# Redesigning a minibinder against a lysozyme inhibitor domain

A tyrosine sat in a target loop between a phenylalanine and a glutamate, the landmark of the site explored here. The target was a C-type lysozyme inhibitor domain-containing protein from Hyphomicrobiales, possibly just one domain of it.

Target sequence: MPMRLFGLVLLLIAAARSAEAASLPKDMLGAWASEPSACGEQASELGMTIEPKTVLFYEHGFDITKLTKLKDGSLKASGFSVADDGRAKSTLTLKQVSADTLLVGEQTYHRCKAKTP

Starting minibinder, 94 residues long: MLKELAREIERFIEELEGKSPEERQKMRIRFYFRVRRYVEALNADGETFSEEEKKELERKFEEVFPDGSSSEGLEDKKLDFLEELLRLAREKAQ

Folding the sequences together gives this model.
């Protein structure tokens, strides 16, 4: 029997708990746009979608591997910027300023309604 | 509503048709994100699609892009899926 069985169990428990981290809050999820008028236009270039582990832009995205809460209440997402030039380790800061206003990096986004008129 | 989406998809297909296979290969990542955006737009039209139809569209998307944004190429099945999205957008826009 290699080593002590309880030591192996501790490692497995720690790994399992770590695997549950790094999901964006439910309140951030959904469709956003850098211009409110773009919300009426499906698949707009100005659109951005927040998923639990991914920020989706028009022709690129950000895959999240770790989230860190900052003192000012924003989230620092560590992960990969993904675009035609490849994948690169990067960070992205997200701050929900209000129920309908989200700051992603230096760009302000406005929440879009889920229904079309 | 879906008419605008169909025009966006059609413009993207026209853009790709003007490219050589090597040029299309360089667009493989933006292709993924644009197609993902189109699937989202179709599924967001909740009055038009049943929950079963939305799940099937997501399943087909995942089948076409099993490696997500890490795709190595712009294979025929991916181009065929984009054509299918255009057809679906047109049919549902009626």
């Amino acid at each position: 029997m290699p080593m002590r069985l309880f030591g192996l169990v501790l490692l497995l428990i720690a790994a399992a708990r770590s695997a549950e981290a790094a999901s964006l809050p439910k309140d951030m999820l959904g469709a956003w746009a850098s211009e409110p008028s773009a919300c009426g236009e499906q698949a707009s270039e100005l659109g951005m979608t927040i998923e639990p582990k991914t920020v989706l832009f028009y022709e690129h995205g950000f895959d999240i591997t770790k989230l860190t809460k900052l003192k000012d209440g924003s989230l620092k997402a560590s992960g990969f910027s993904v675009a035609d030039d490849g994948r690169a380790k990067s960070t992205l800061t997200l701050k929900q300023v209000s129920a309908d206003t989200l700051l992603v990096g230096e760009q302000t986004y406005h929440r879009c309604k889920a229904k079309t008129p | 509503m879906l008419k605008e989406l169909a025009r966006e998809i059609e413009r993207f297909i026209e853009e790709l048709e003007g490219k050589s296979p090597e040029e299309r290969q360089k667009m493989r990542i933006r292709f993924y994100f644009r197609v993902r955006r189109y699937v989202e737009a179709l599924n967001a039209d909740g009055e038009t699609f049943s929950e079963e139809e939305k799940k099937e569209l997501e399943r087909k998307f995942e089948e076409v892009f099993p490696d997500g944004s890490s795709s190595e190429g712009l294979e025929d099945k991916k181009l065929d899926f984009l054509e299918e999205l255009l057809r679906l957008a047109r049919e549902k826009a009626q």

All structures and binding effects here were computed rather than measured, so they may be mistaken. The binder initially met the target through its second helix, and each round made one change to the best design so far.

## Round 1: Asp45Ala

Asp45, in a binder loop, had no lasting contact with the target. With alanine there, computed binding stayed about level, and the change was dropped. Alanine found no partner either, suggesting that the acid contributed little.

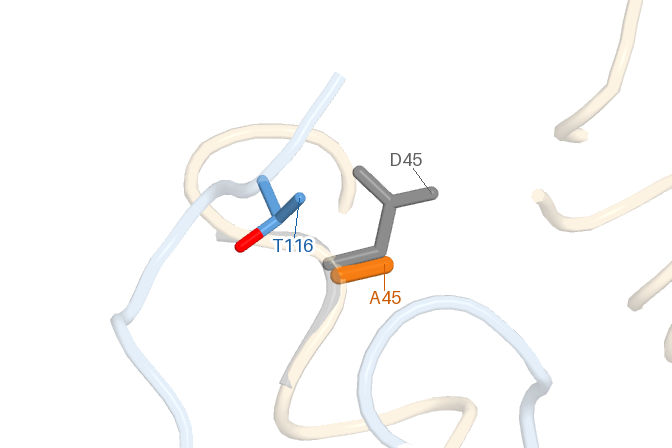
Asp45Ala near target Thr116, with the old side chain gray, the new one orange and target residues blue. The close-ups each come from a single predicted structure, whose polar contacts are dashed; some don't hold up in repeat predictions, and the text doesn't count them.

## Round 2: Glu40Asp

On the binder's second helix, Glu40 touched and hydrogen-bonded to target Thr49, close to the like charge of target Glu51. Shortening it lowered computed binding, so glutamate stayed. The variant could not be placed reliably. Aspartate may have kept the repulsion while losing the reach to Thr49.

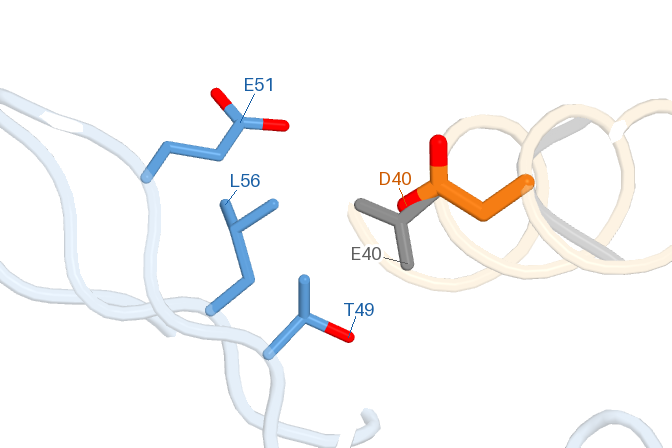
Glu40Asp laid onto the earlier pose, beside target Thr49, Glu51 and Leu56.

## Round 3: Arg30Asp

Binder Arg30, also on helix 2, lay against target Glu59 and Asp84, making a salt bridge and a backbone hydrogen bond with the latter. Computed binding fell steeply with aspartate, which was discarded. No dependable pose emerged, but an acid facing these acids would probably be repelled.

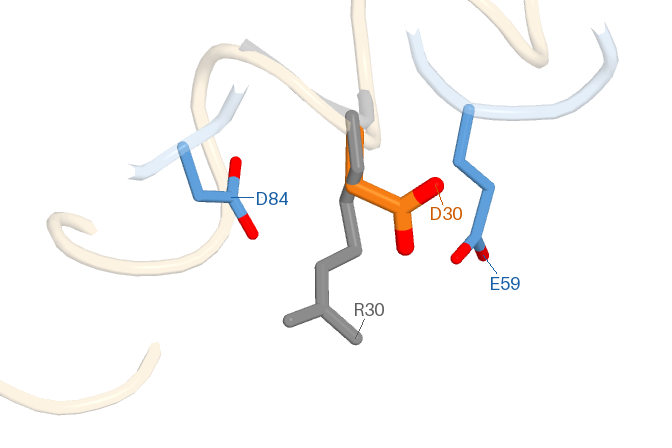
Arg30Asp superimposed on the earlier pose, with target Glu59 and Asp84.

## Round 4: Asp45Phe

The binder's unengaged loop aspartate was next replaced by an aromatic residue. Computed binding hardly moved, and Asp45 remained. Phenylalanine did rest against target Gln42, but a ring touching a flexible polar residue apparently added little.

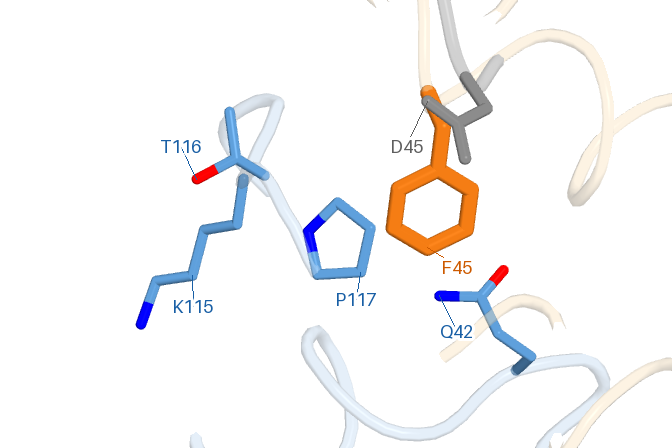
Asp45Phe with target Gln42, Lys115, Thr116 and Pro117.

## Round 5: Leu74Lys

Leu74 was another binder loop residue without a steady partner on the target. Lysine left computed binding much the same and was not kept. It made no steady contact itself, yet the pose shifted. Among other differences, binder Lys26 reached target Asp84, while binder Glu40 lost its hydrogen bond to target Thr49. Gains and losses may have cancelled.

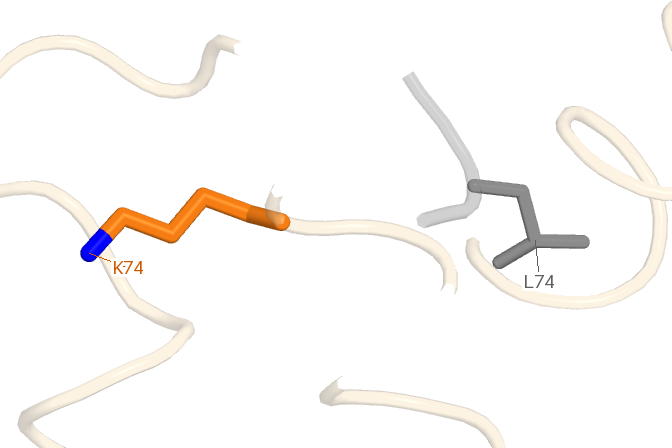
Leu74Lys with the old binder laid onto the new pose and no target residue near enough to draw.

## Round 6: Glu40Arg

This change reversed the charge of binder Glu40, which bonded to target Thr49 and sat near target Glu51. Computed binding went up, making this the best design so far. Arg40 formed a salt bridge with Glu51. Nearby, binder Arg37 gained a hydrogen bond to the backbone of target Gln42, while binder Ala41 lost touch with that residue. Turning repulsion into attraction was the likely benefit, consistent with aspartate's poorer showing.

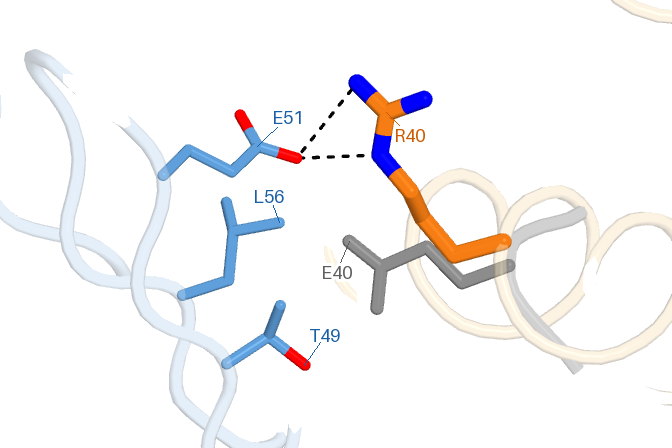
Glu40Arg beside target Thr49, Glu51 and Leu56.

## Round 7: Ile29Val

Ile29, on binder helix 2, leaned on target Val82, Ala83 and Asp84. Trimming it by one carbon raised computed binding, and valine was carried forward. It kept those neighbours and added a backbone hydrogen bond to Asp84, perhaps because a smaller side chain let the helix settle closer.

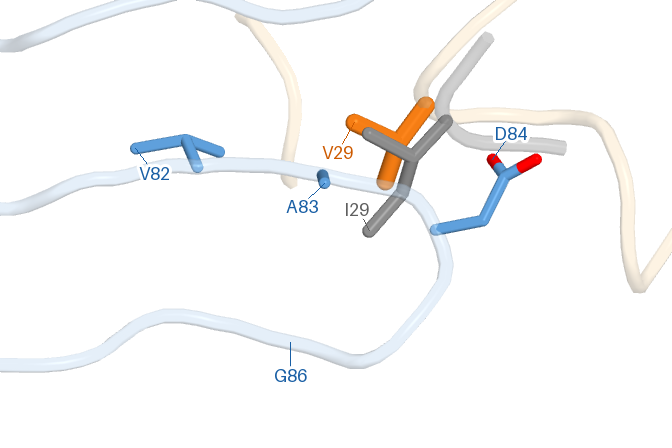
Ile29Val with target Val82, Ala83, Asp84 and Gly86.

## Round 8: Glu8Trp

From the binder's first helix, Glu8 only grazed the landmark tyrosine, target Tyr58. Computed binding rose with tryptophan, which joined the best design so far. Trp8 lay against target Ala43, Ser44 and Tyr58 and hydrogen-bonded to target Glu41. An indole offers both a broad face and a hydrogen-bond donor, which probably suited this patch better than another negative charge.

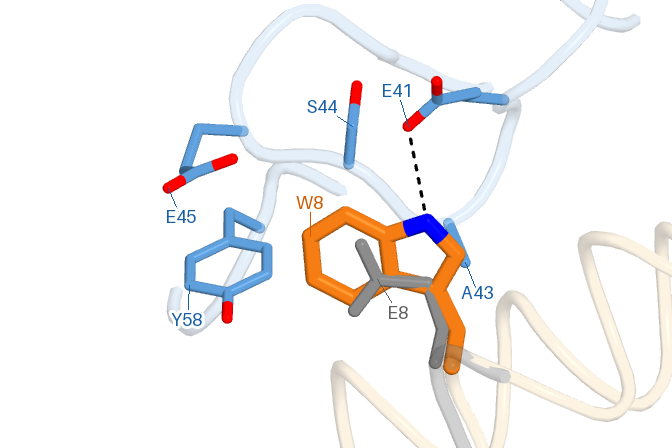
Glu8Trp among target Glu41, Ala43, Ser44, Glu45 and Tyr58.

## Round 9: Phe33Leu

Phe33, on binder helix 2, spread across target Leu56, Glu59, His60, Gly61 and Val82. Leucine sent computed binding sharply down and was rejected. It reached only His60 and Gly61, and binder Trp8 and Arg34 lost their packing against target Tyr58 and Glu59, respectively. The flat ring seemed to fill a space that a smaller, branched side chain could not.

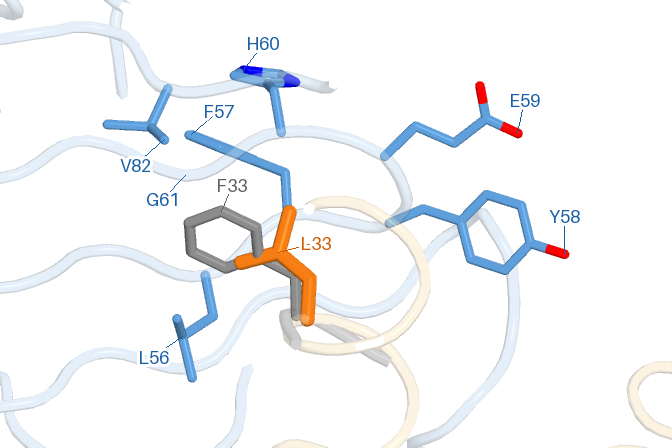
Phe33Leu against target Leu56 through Gly61, and Val82.

## Round 10: Arg30Glu

Binder Arg30, still touching target Glu59 and paired with target Asp84, was exchanged for the longer acid. The result was a large drop in computed binding, so arginine stayed. The pose was too uncertain to read, but the similar outcomes of both acids pointed to charge as the likely problem.

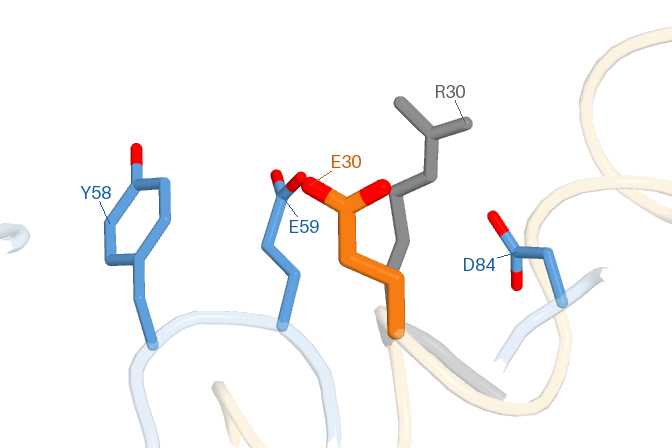
Arg30Glu laid onto the earlier pose, near target Tyr58, Glu59 and Asp84.

## Round 11: Arg36Ile

Arg36, on binder helix 2, formed a salt bridge with target Glu51 and rested on target Leu56. Computed binding went far down, and isoleucine was set aside. It kept the Leu56 contact but could not pair with the acid. The pose shifted, bringing some new contacts but separating binder Trp8 from target Ser44 and Tyr58, and binder Val29 from target Val82. The bridge may have held the helix in register.

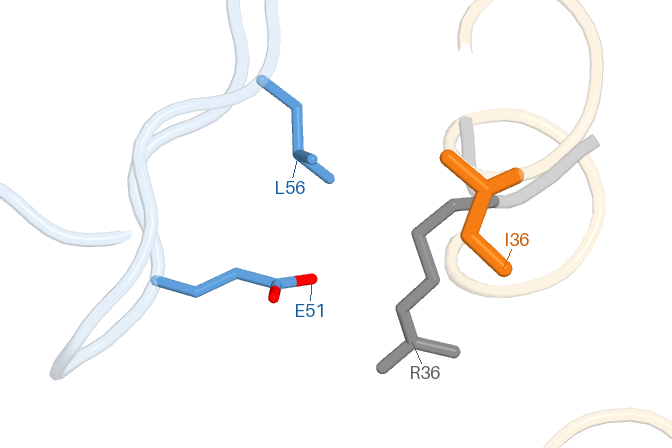
Arg36Ile with target Glu51 and Leu56.

## Round 12: Arg34Asn

On the same binder helix, Arg34 lay along target Tyr58 and Glu59, hydrogen-bonding to the first and forming a salt bridge with the second. Asparagine cut computed binding heavily and was not adopted. It touched and hydrogen-bonded to Glu59 but missed Tyr58. Binder Arg7 gained a bridge to target Glu41, while binder Trp8, Arg30 and Arg37 each lost some packing. Both length and charge probably mattered.

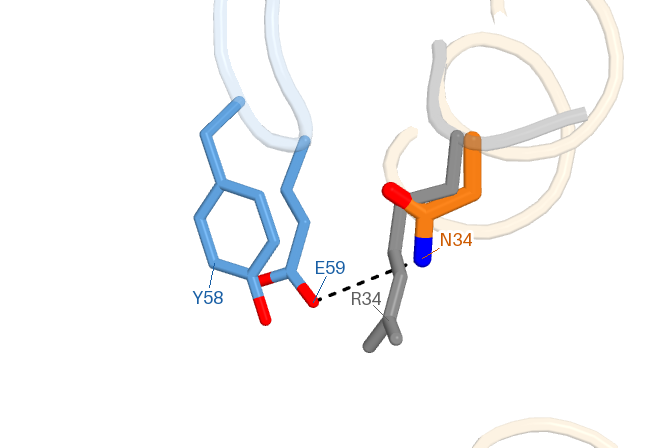
Arg34Asn beside target Tyr58 and Glu59.

## Round 13: Tyr38His

Tyr38, on binder helix 2, touched only target Ala43. With histidine, computed binding dropped a long way, so tyrosine was retained. His38 still met Ala43, although binder Arg40 lost packing against target Glu51. These small differences did not explain so large a fall.

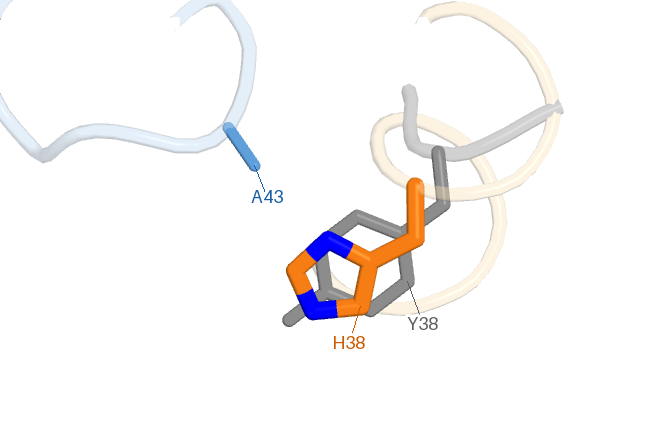
Tyr38His next to target Ala43.

## Round 14: Arg34Met

Methionine next replaced binder Arg34, the partner of target Tyr58 and Glu59. Computed binding went down, and arginine again remained. Met34 packed against both residues without the hydrogen bond or salt bridge. Its length may explain why it cost less than asparagine, while the remaining loss suggested that arginine's polar tip counted too.

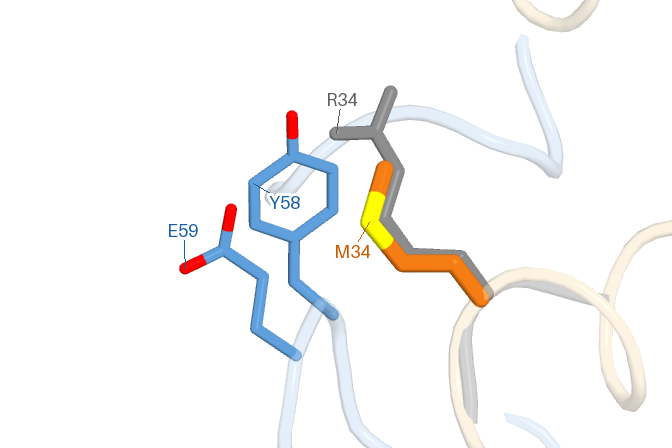
Arg34Met with target Tyr58 and Glu59.

## Round 15: Met1Gln

Met1, in the loop at the binder's amino terminus, just brushed target Gly40. Glutamine increased computed binding and became part of the best design so far. Its contact with Gly40 was equally faint, leaving the gain unexplained.

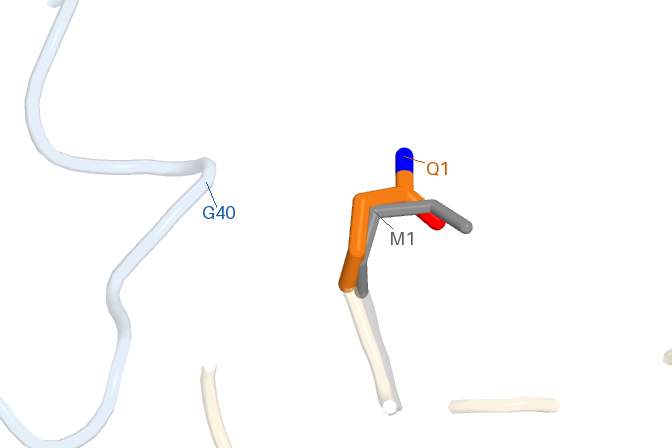
Met1Gln near target Gly40.

## Round 16: Val29Ala

Binder Val29 sat against target Val82, Ala83 and Asp84. Shrinking it further left computed binding essentially unchanged, and valine stayed. Alanine lost Val82 but kept the rest, including the backbone hydrogen bond to Asp84. Binder Arg30 gained a salt bridge to target Glu59, and binder Ser69 and Ser70 hydrogen-bonded to target Asp63 and Arg87, respectively. These may have offset the lost packing.

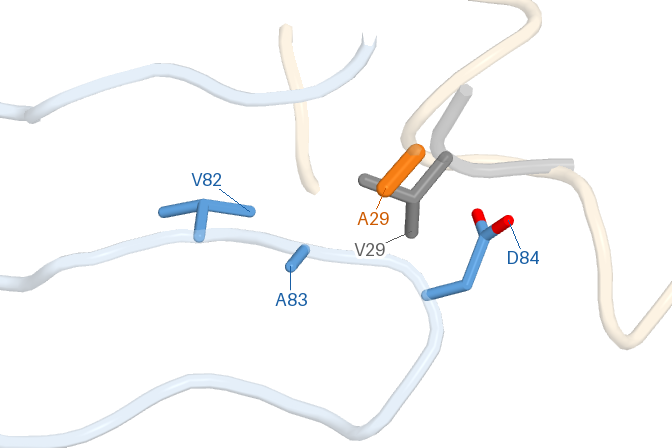
Val29Ala with target Val82, Ala83 and Asp84.

## Round 17: Gln1Lys

Binder Gln1, in glancing contact with target Gly40, was given a positively charged side chain. Computed binding declined, so glutamine was kept. Lysine had no stable target partner, and the contacts offered no clear reason for the loss.

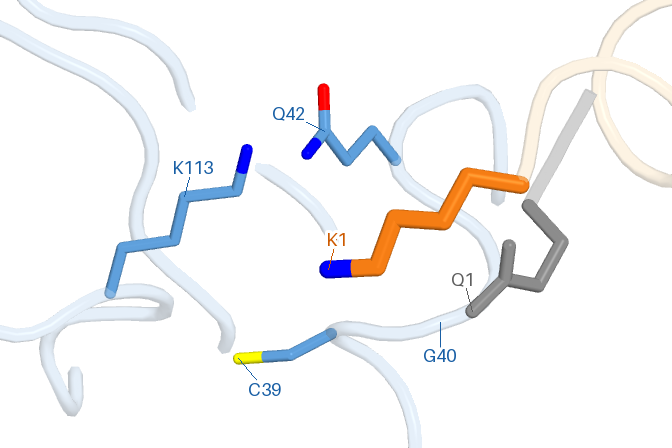
Gln1Lys near target Cys39, Gly40, Gln42 and Lys113.

## The final design and what the target wants

The best design overall came from round 15 and combined Glu40Arg, Ile29Val, Glu8Trp and Met1Gln. Its computed binding was far above that of the start, and its interface was predicted with confidence.

Final sequence: QLKELARWIERFIEELEGKSPEERQKMRVRFYFRVRRYVRALNADGETFSEEEKKELERKFEEVFPDGSSSEGLEDKKLDFLEELLRLAREKAQ

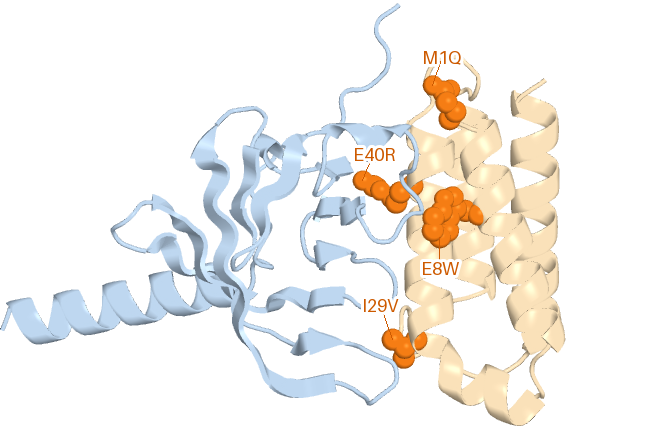
The final complex, with the target pale blue, the binder pale orange and side chains that differ from the start as orange spheres.

The predictions favored a helix that met the target's acids with arginines: binder Arg30 at Asp84, Arg34 at Glu59, and Arg36 and Arg40 at Glu51. Binder Arg37 hydrogen-bonded to the target backbone, though it was never varied. They also favored large aromatics on the binder, with Phe33 spanning the patch around target Leu56, Trp8 against target Tyr58, and Tyr38 by target Ala43. Valine or alanine suited binder position 29, and glutamine did best at position 1 for unclear reasons. The changes tried at loop positions 45 and 74 made little difference.

By these predictions, a binder should avoid acids at positions 30 and 40, neutral replacements for the arginines at 34 and 36, and smaller substitutes for the aromatics at 33 and 38.